# Edits to a nanobody against an Hpt domain-containing protein

The target is an Hpt domain-containing protein from Rhodobacterales.

Target sequence: MEQGVDTSGAAKLEAGFAKLRERFVEGLEEREEEFLNLLEVLNDPAQTEASADGIRAHAHKLHGLSGTLGYARLGSLAAQLEHHIDLILAGPRPLETGFLTELLDALLDEIQNILDDA

Starting nanobody, numbered sequentially: QVQLQESGGGLVQAGGSLRLSCAASGSSISDATVGWYRQAPGKQRELVAVILGERPVYADSVKGRFTISRDNAKNTVYLQMDSLRPEDTAVYYCNAIAPDPNSTEYWGQGTQVTVSS

Folding the sequences together gives this model.
């Protein structure tokens, strides 16, 4: 009994990724809101470090999902944001949050671009 | 695999200009996020500018003086540095985060910029 290349398996795998991408896009509004909530307290000195660490953690999750699901620009930006936050958390206090804010704004714009195209 | 090579550093007087280049080989970086970092003696490395597609983002300390740009035909990212100050003295590093599922990170070897007063 000879088994040829099973193109139905490849089609099923692609359909599965398409559903994951759809769910990912549907969830982007909630992710955007989470980032905005953290941004809101970023410049409160008592909350700055916890806010930055929270943004880093959300960027980390977004990076992992975005790259895998084919949202490469979003994923690369999330990785740069995460990397920047790692650097400032390891550096002196008070934290410089200006560049973090600009990178996050760019990330939120990319999220909105994806939502607008959906 | 991507390899990055910086060039364009050197010694310049305050108020002068330099243009750094980050040339990529191996694969295209046209969809990559490319950043310029710098590290001054005794200080931590800092992100100076990032280009996301065609969208630039800058640190406050360099806004209005530095311009990041991309030439996809040459697979190269530039940092035009104008109105240089002694505080800009550092080794400048190019970084690219590839648009693959692993977001592979690549670094150049660095190029020295020295701004004399």
């Amino acid at each position: 009994m000879e088994q040829g290349v099973d193109t139905s398996g490849a089609a099923k795998l692609e359909a599965g990724f398409a559903k994951l991408r759809e769910r990912f896009v549907e969830g982007l509004e909630e992710r955007e809101e989470e980032f905005l909530n953290l941004l809101e307290v970023l410049n409160d000195p008592a909350q700055t470090e916890a806010s930055a660490d929270g943004i880093r953690a959300h960027a980390h999750k977004l990076h992992g999902l975005s790259g895998t699901l084919g949202y490469a620009r979003l994923g690369s930006l999330a990785a740069q944001l995460e990397h920047h936050i790692d650097l400032i958390l390891a550096g002196p206090r008070p934290l410089e949050t200006g560049f973090l804010t600009e990178l996050l704004d760019a990330l939120l714009d990319e999220i909105q671009n994806i939502l607008d195209d959906a | 695999q991507v390899q990055l090579q910086e060039s364009g550093g050197g010694l310049v007087q305050a108020g002068g200009s330099l243009r750094l280049s980050c040339a990529a080989s191996g694969s295209s970086i046209s969809d990559a996020t490319v950043g310029w970092y710098r590290q001054a003696p005794g200080k931590q490395r800092e992100l100076v500018a990032v280009i996301l597609g065609e969208r630039p983002v800058y640190a406050d300390s360099v806004k209005g003086r530095f311009t990041i740009s991309r030439d996809n035909a040459k697979n190269t990212v530039y940092l035009q540095m104008d109105s240089l100050r002694p505080e800009d003295t550092a080794v400048y590093y190019c970084n690219a985060i590839a648009p693959d599922p692993n977001s592979t990170e690549y670094w150049g070897q660095g190029t020295q910029v020295t701004v004399s007063s």

All structures and outcomes here are computed predictions, and none has been confirmed by experiment.

## Trial 1: V57L

The starting nanobody is the first template, the best design so far. V57L lengthens a CDR2 side chain that rests against target F99, E102 and L103. The edit is predicted to be harmless but no help, so the template stays. Leucine meets the same three residues, suggesting that this largely hydrophobic patch accepts either side chain.

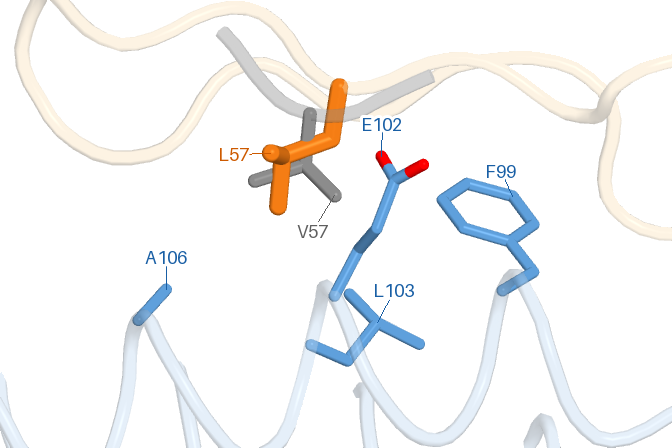
V57L near target F99, E102, L103 and A106, with the old side chain gray, the new one orange and target residues blue. The close-ups each come from a single predicted structure, whose polar contacts are dashed; some don't hold up in repeat predictions, and the text doesn't count them.

## Trial 2: G35M

G35M adds a side chain in CDR1, where glycine only grazes target Q80. This is predicted to diminish binding sharply and is dropped. No reliable pose emerges, perhaps because there is too little room for methionine.

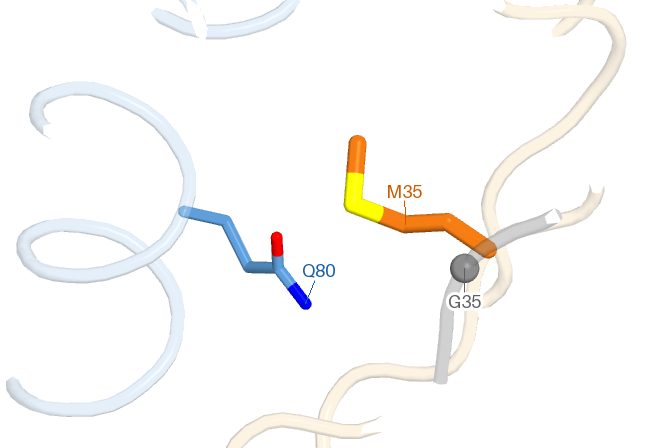
G35M beside target Q80.

## Trial 3: R55N

Binder R55, in CDR2, lies against target A106 and forms a salt bridge with D109. Changing it to asparagine is predicted to be very harmful, and the template stands. The complex cannot be modelled with confidence. Short, neutral asparagine probably cannot replace the charge pairing.

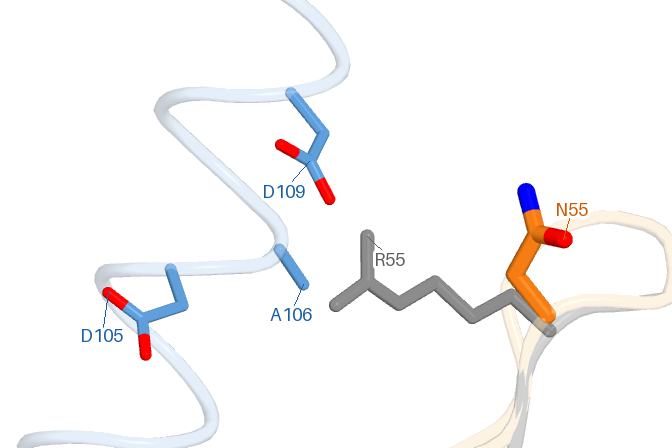
R55N near target D105, A106 and D109.

## Trial 4: R55L

R55L puts a hydrophobic side chain at the same site, opposite target A106 and D109. Predicted binding again diminishes greatly, and the edit is discarded. The pose is uncertain. With both polar and nonpolar substitutes faring poorly, arginine's charge and reach likely matter.

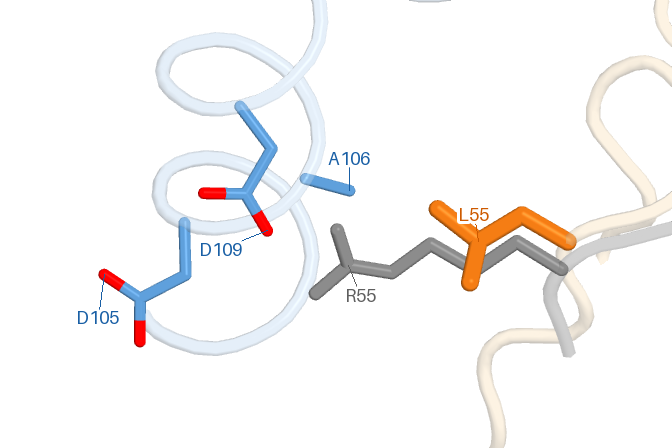
R55L near target D105, A106 and D109.

## Trial 5: T33L and A98V

Binder T33, in CDR1, sits against target S76 and Q80, while A98, in CDR3, has no consistent target contact. Together, T33L and A98V are predicted to be strongly harmful and are not kept. No dependable pose results. Leucine may crowd these polar helix residues, but the two edits cannot be separated here.

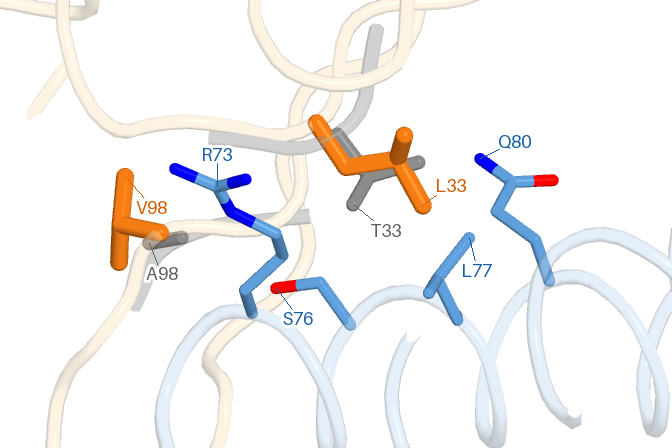
T33L and A98V, with target R73, S76, L77 and Q80.

## Trial 6: R55V and P101L

R55V removes the arginine that pairs with target D109, and P101L replaces a CDR3 proline that brushes target G67 and T68. The pair is predicted to diminish binding severely, leaving the template unchanged. No trustworthy pose is found. The missing salt bridge could suffice as an explanation, so the effect of P101L is unknown.

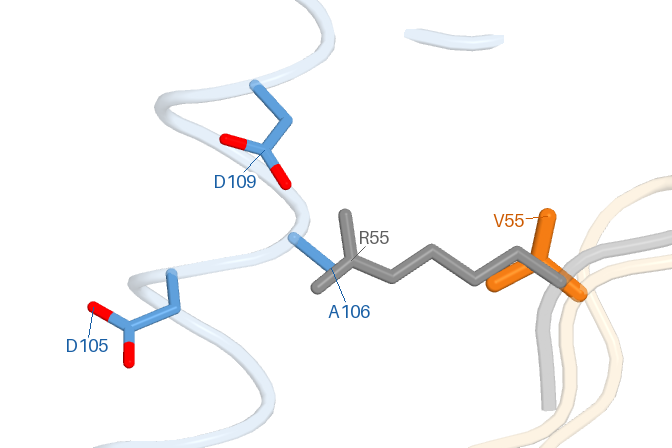
R55V near target D105, A106 and D109.

## Trial 7: N95Y and P101R

Both edits fall in CDR3, where N95 hydrogen-bonds to target Q80 and P101 skims target G67 and T68. The prediction is a large loss of binding, so neither is retained. The variant has no settled pose. Tyrosine may be too bulky beside target Q80, or losing proline may loosen the loop.

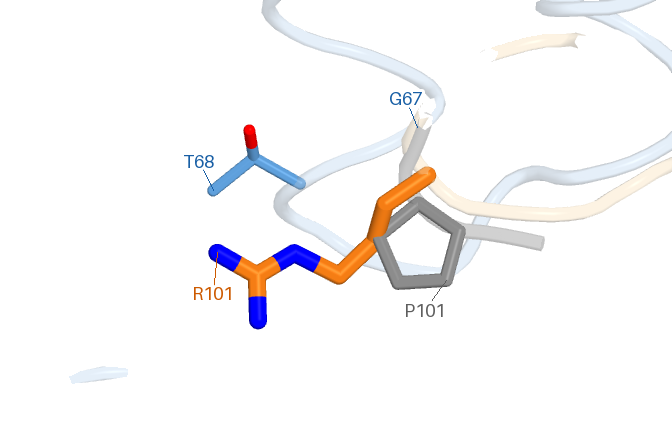
P101R near target G67 and T68.

## Trial 8: N95W and S103G

These CDR3 edits replace N95, which hydrogen-bonds to target Q80, and S103, which touches and hydrogen-bonds to target H63. They are predicted to be highly harmful and are set aside. The binder cannot be placed reliably. Losing either polar contact, or adding tryptophan's bulk, could be responsible.

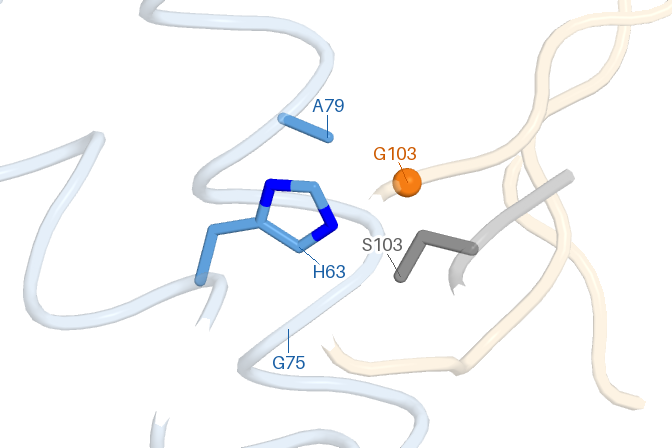
S103G near target H63, G75 and A79, with the variant overlaid on the earlier design's pose.

## Trial 9: T33I and Y58I

T33I removes the hydroxyl from the residue facing target S76 and Q80, and Y58I replaces a CDR2 tyrosine in marginal contact with target F99. Predicted binding diminishes steeply, and the template is kept. The pose is again unresolved. The echo of trial 5 hints that binder position 33 disfavors larger hydrophobic residues, though neither trial isolates it.

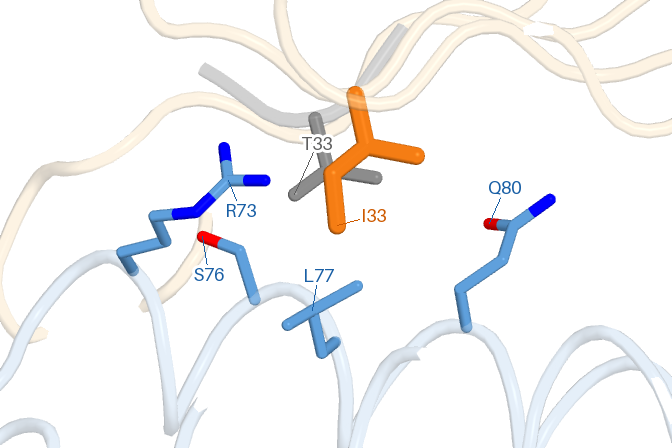
T33I near target R73, S76, L77 and Q80.

## Trial 10: R55Y and E105T

R55Y exchanges the partner of target D109 for an aromatic residue, while E105T shortens a CDR3 side chain that just reaches target H83. The combination is predicted to be very harmful and is dropped. No credible pose appears. As with the other substitutions for binder R55, the lost positive charge is a plausible cause.

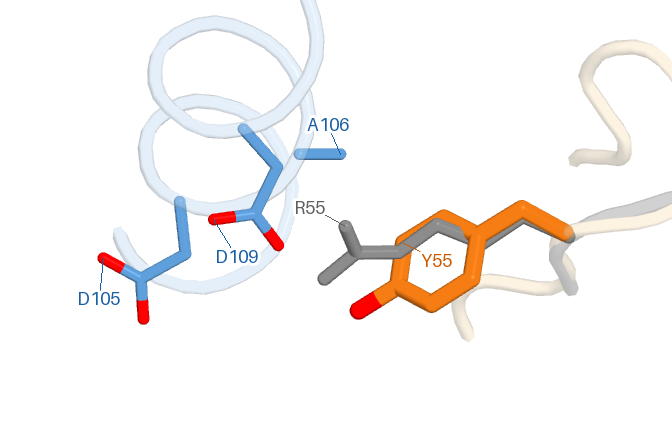
R55Y near target D105, A106 and D109, with the variant overlaid on the earlier design's pose.

## Trial 11: P56A and V57I

In CDR2, P56 makes no lasting target contact, and V57 lies on target F99, E102 and L103. P56A with V57I is predicted to boost binding greatly, and this variant becomes the template. A56 still has no steady contact and I57 keeps the same partners, so the contacts do not explain the gain. Isoleucine may fit more snugly, or removing proline may relax the loop, but neither edit can be credited alone.

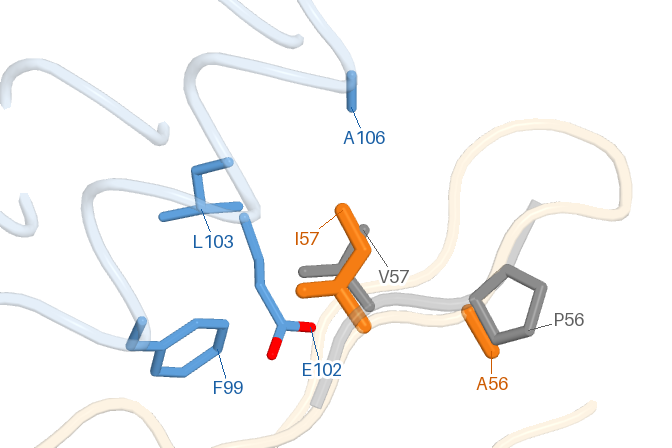
V57I and P56A, with target F99, E102, L103 and A106.

## Trial 12: N95R and D100E

N95R replaces the residue that hydrogen-bonds to target Q80, and D100E lengthens a CDR3 side chain that lightly touches target G67. The pair is predicted to diminish binding heavily and is not carried forward. No firm pose is obtained. Space at binder position 95 may be tight, although all three larger residues tried there came with a second edit.

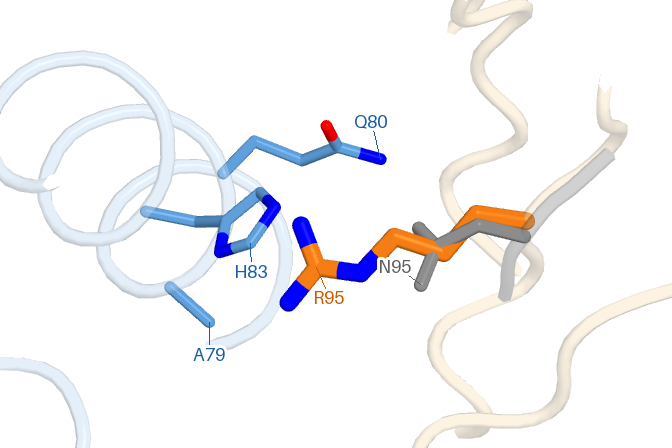
N95R near target A79, Q80 and H83.

## Trial 13: T33N

In the current template, binder T33 rests against target S76, L77 and Q80. T33N is predicted to be helpful and joins the template. Asparagine trades that packing for a hydrogen bond to the backbone of target S76. Binder P101 now meets target G67, while binder Y37 loses its hydrogen bond to target Q80, and binder V50 and L52 leave target L103 and R73, respectively. A compact polar group that reaches the helix backbone seems to outweigh these losses.

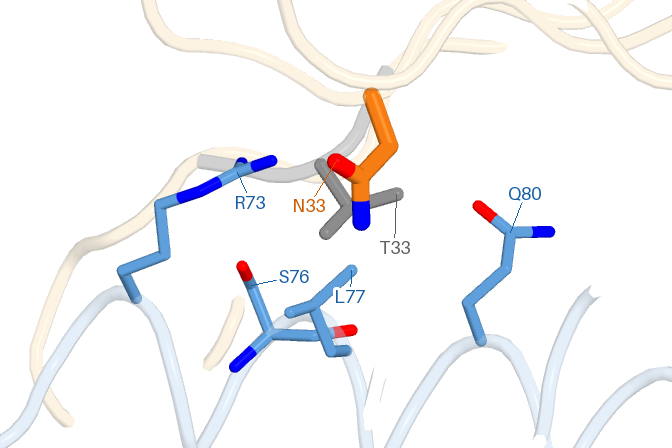
T33N near target R73, S76, L77 and Q80.

## Trial 14: N33Q and P99I

N33Q lengthens the side chain bonded to the backbone of target S76, and P99I replaces a CDR3 proline lying on target A72. A large drop in binding is predicted, so the template holds. The binder adopts a different pose. Its Q33 hydrogen-bonds to target T68 and the G64 backbone and touches L65, while its I99 meets target L20, R23 and F24 and makes a backbone hydrogen bond to R31. Glutamine's extra length or a more flexible loop may undermine the original fit.

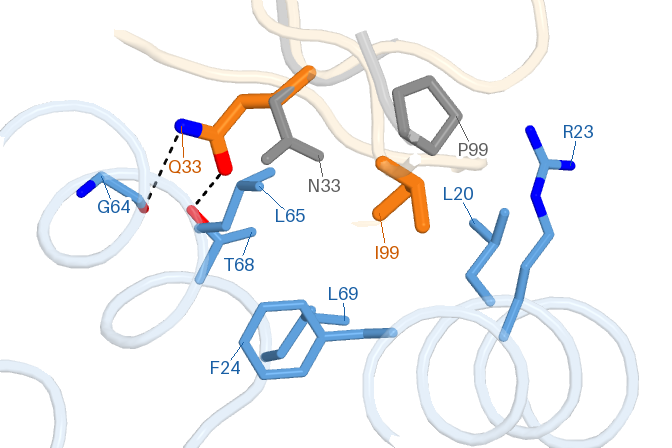
P99I and N33Q near target L20, R23, F24, G64, L65 and T68, with the old binder overlaid on the new pose.

## Trial 15: A59G and S103K

Binder A59, in CDR2, contacts target F99, and binder S103 touches and hydrogen-bonds to target H63. A59G with S103K is predicted to be severely harmful, and both edits are discarded. Glycine retains only faint contact with target F99. Lysine lies along target H63 and A79 and forms a salt bridge with E82, but lacks serine's hydrogen bond. The new charge pair apparently cannot offset the weaker packing, the lost bond, or both.

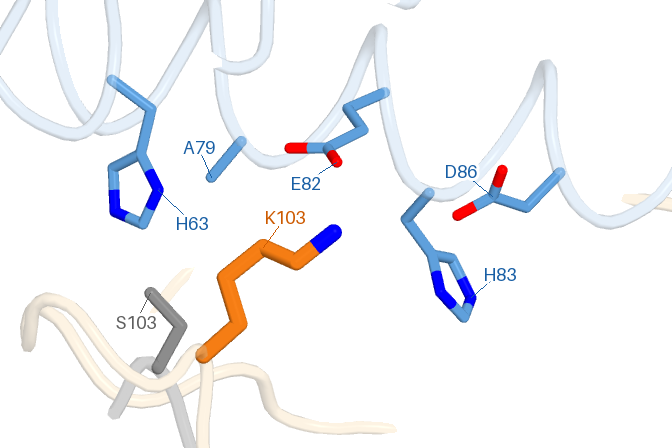
S103K near target H63, A79, E82, H83 and D86, with the old binder overlaid on the new pose.

## Trial 16: A98V and E105M

In the template's CDR3, A98 grazes target S76 and E105 hydrogen-bonds to target H83. Together, A98V and E105M are predicted to boost binding, and both are kept. V98 remains peripheral, while M105 packs against target H83. Binder Q44 gains contact with target G91 and binder S103 bonds to the target G75 backbone, though binder P101 leaves target G67. Methionine may suit the histidine ring, but its contribution is not isolated. Valine's acceptance here also points to T33L as the likelier problem in trial 5.

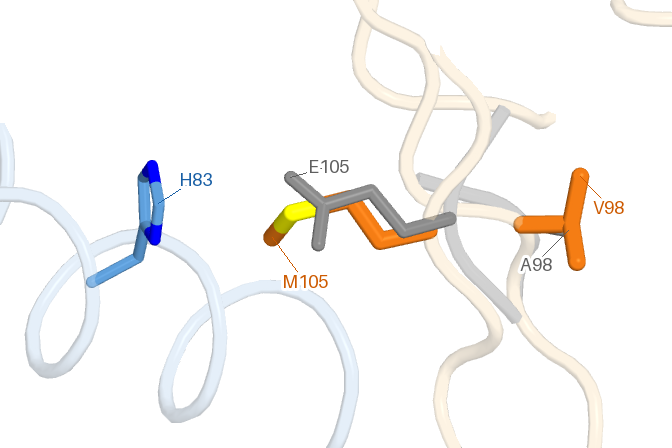
E105M and A98V, with target H83.

## Final design

The best design carries T33N, P56A, V57I, A98V and E105M. Its interface is modelled with confidence, and it is predicted to bind far better than the starting nanobody.

Final sequence: QVQLQESGGGLVQAGGSLRLSCAASGSSISDANVGWYRQAPGKQRELVAVILGERAIYADSVKGRFTISRDNAKNTVYLQMDSLRPEDTAVYYCNAIVPDPNSTMYWGQGTQVTVSS

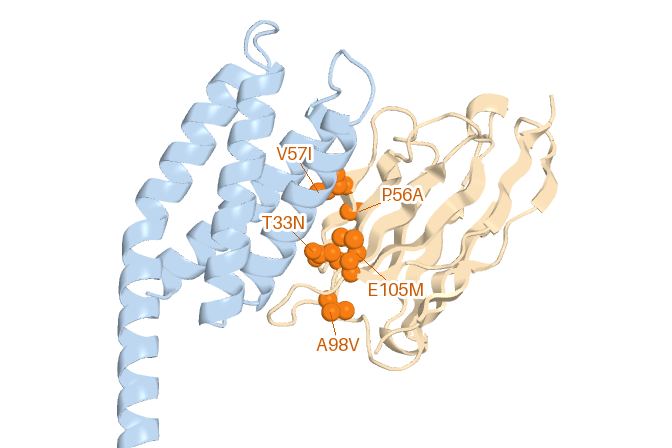
The whole final complex, with the target pale blue, the binder pale orange and side chains that differ from the start as orange spheres.

## What the predictions favor

The clearest predicted preference is for arginine at binder position 55, which forms salt bridges with target D105 and D109 in the final model. Binder K63 adds another with target E102. Nearby, the predictions favor aliphatic side chains, with binder L47, V50, I57 and A59 covering target F99, and I57 also reaching L103.

Small polar residues appear to suit binder positions 33 and 103, where asparagine bonds to the target S76 backbone and serine to target H63. Binder I97 lies across target S76, A79 and Q80, while binder Y37 and M105 supply aromatic and hydrophobic packing on target H83.

The predictions argue against neutral residues at binder position 55 and bulk at 35. On weaker evidence from paired edits, they also discourage large residues at 33 and 95, glycine at 59, and replacing P99 or S103.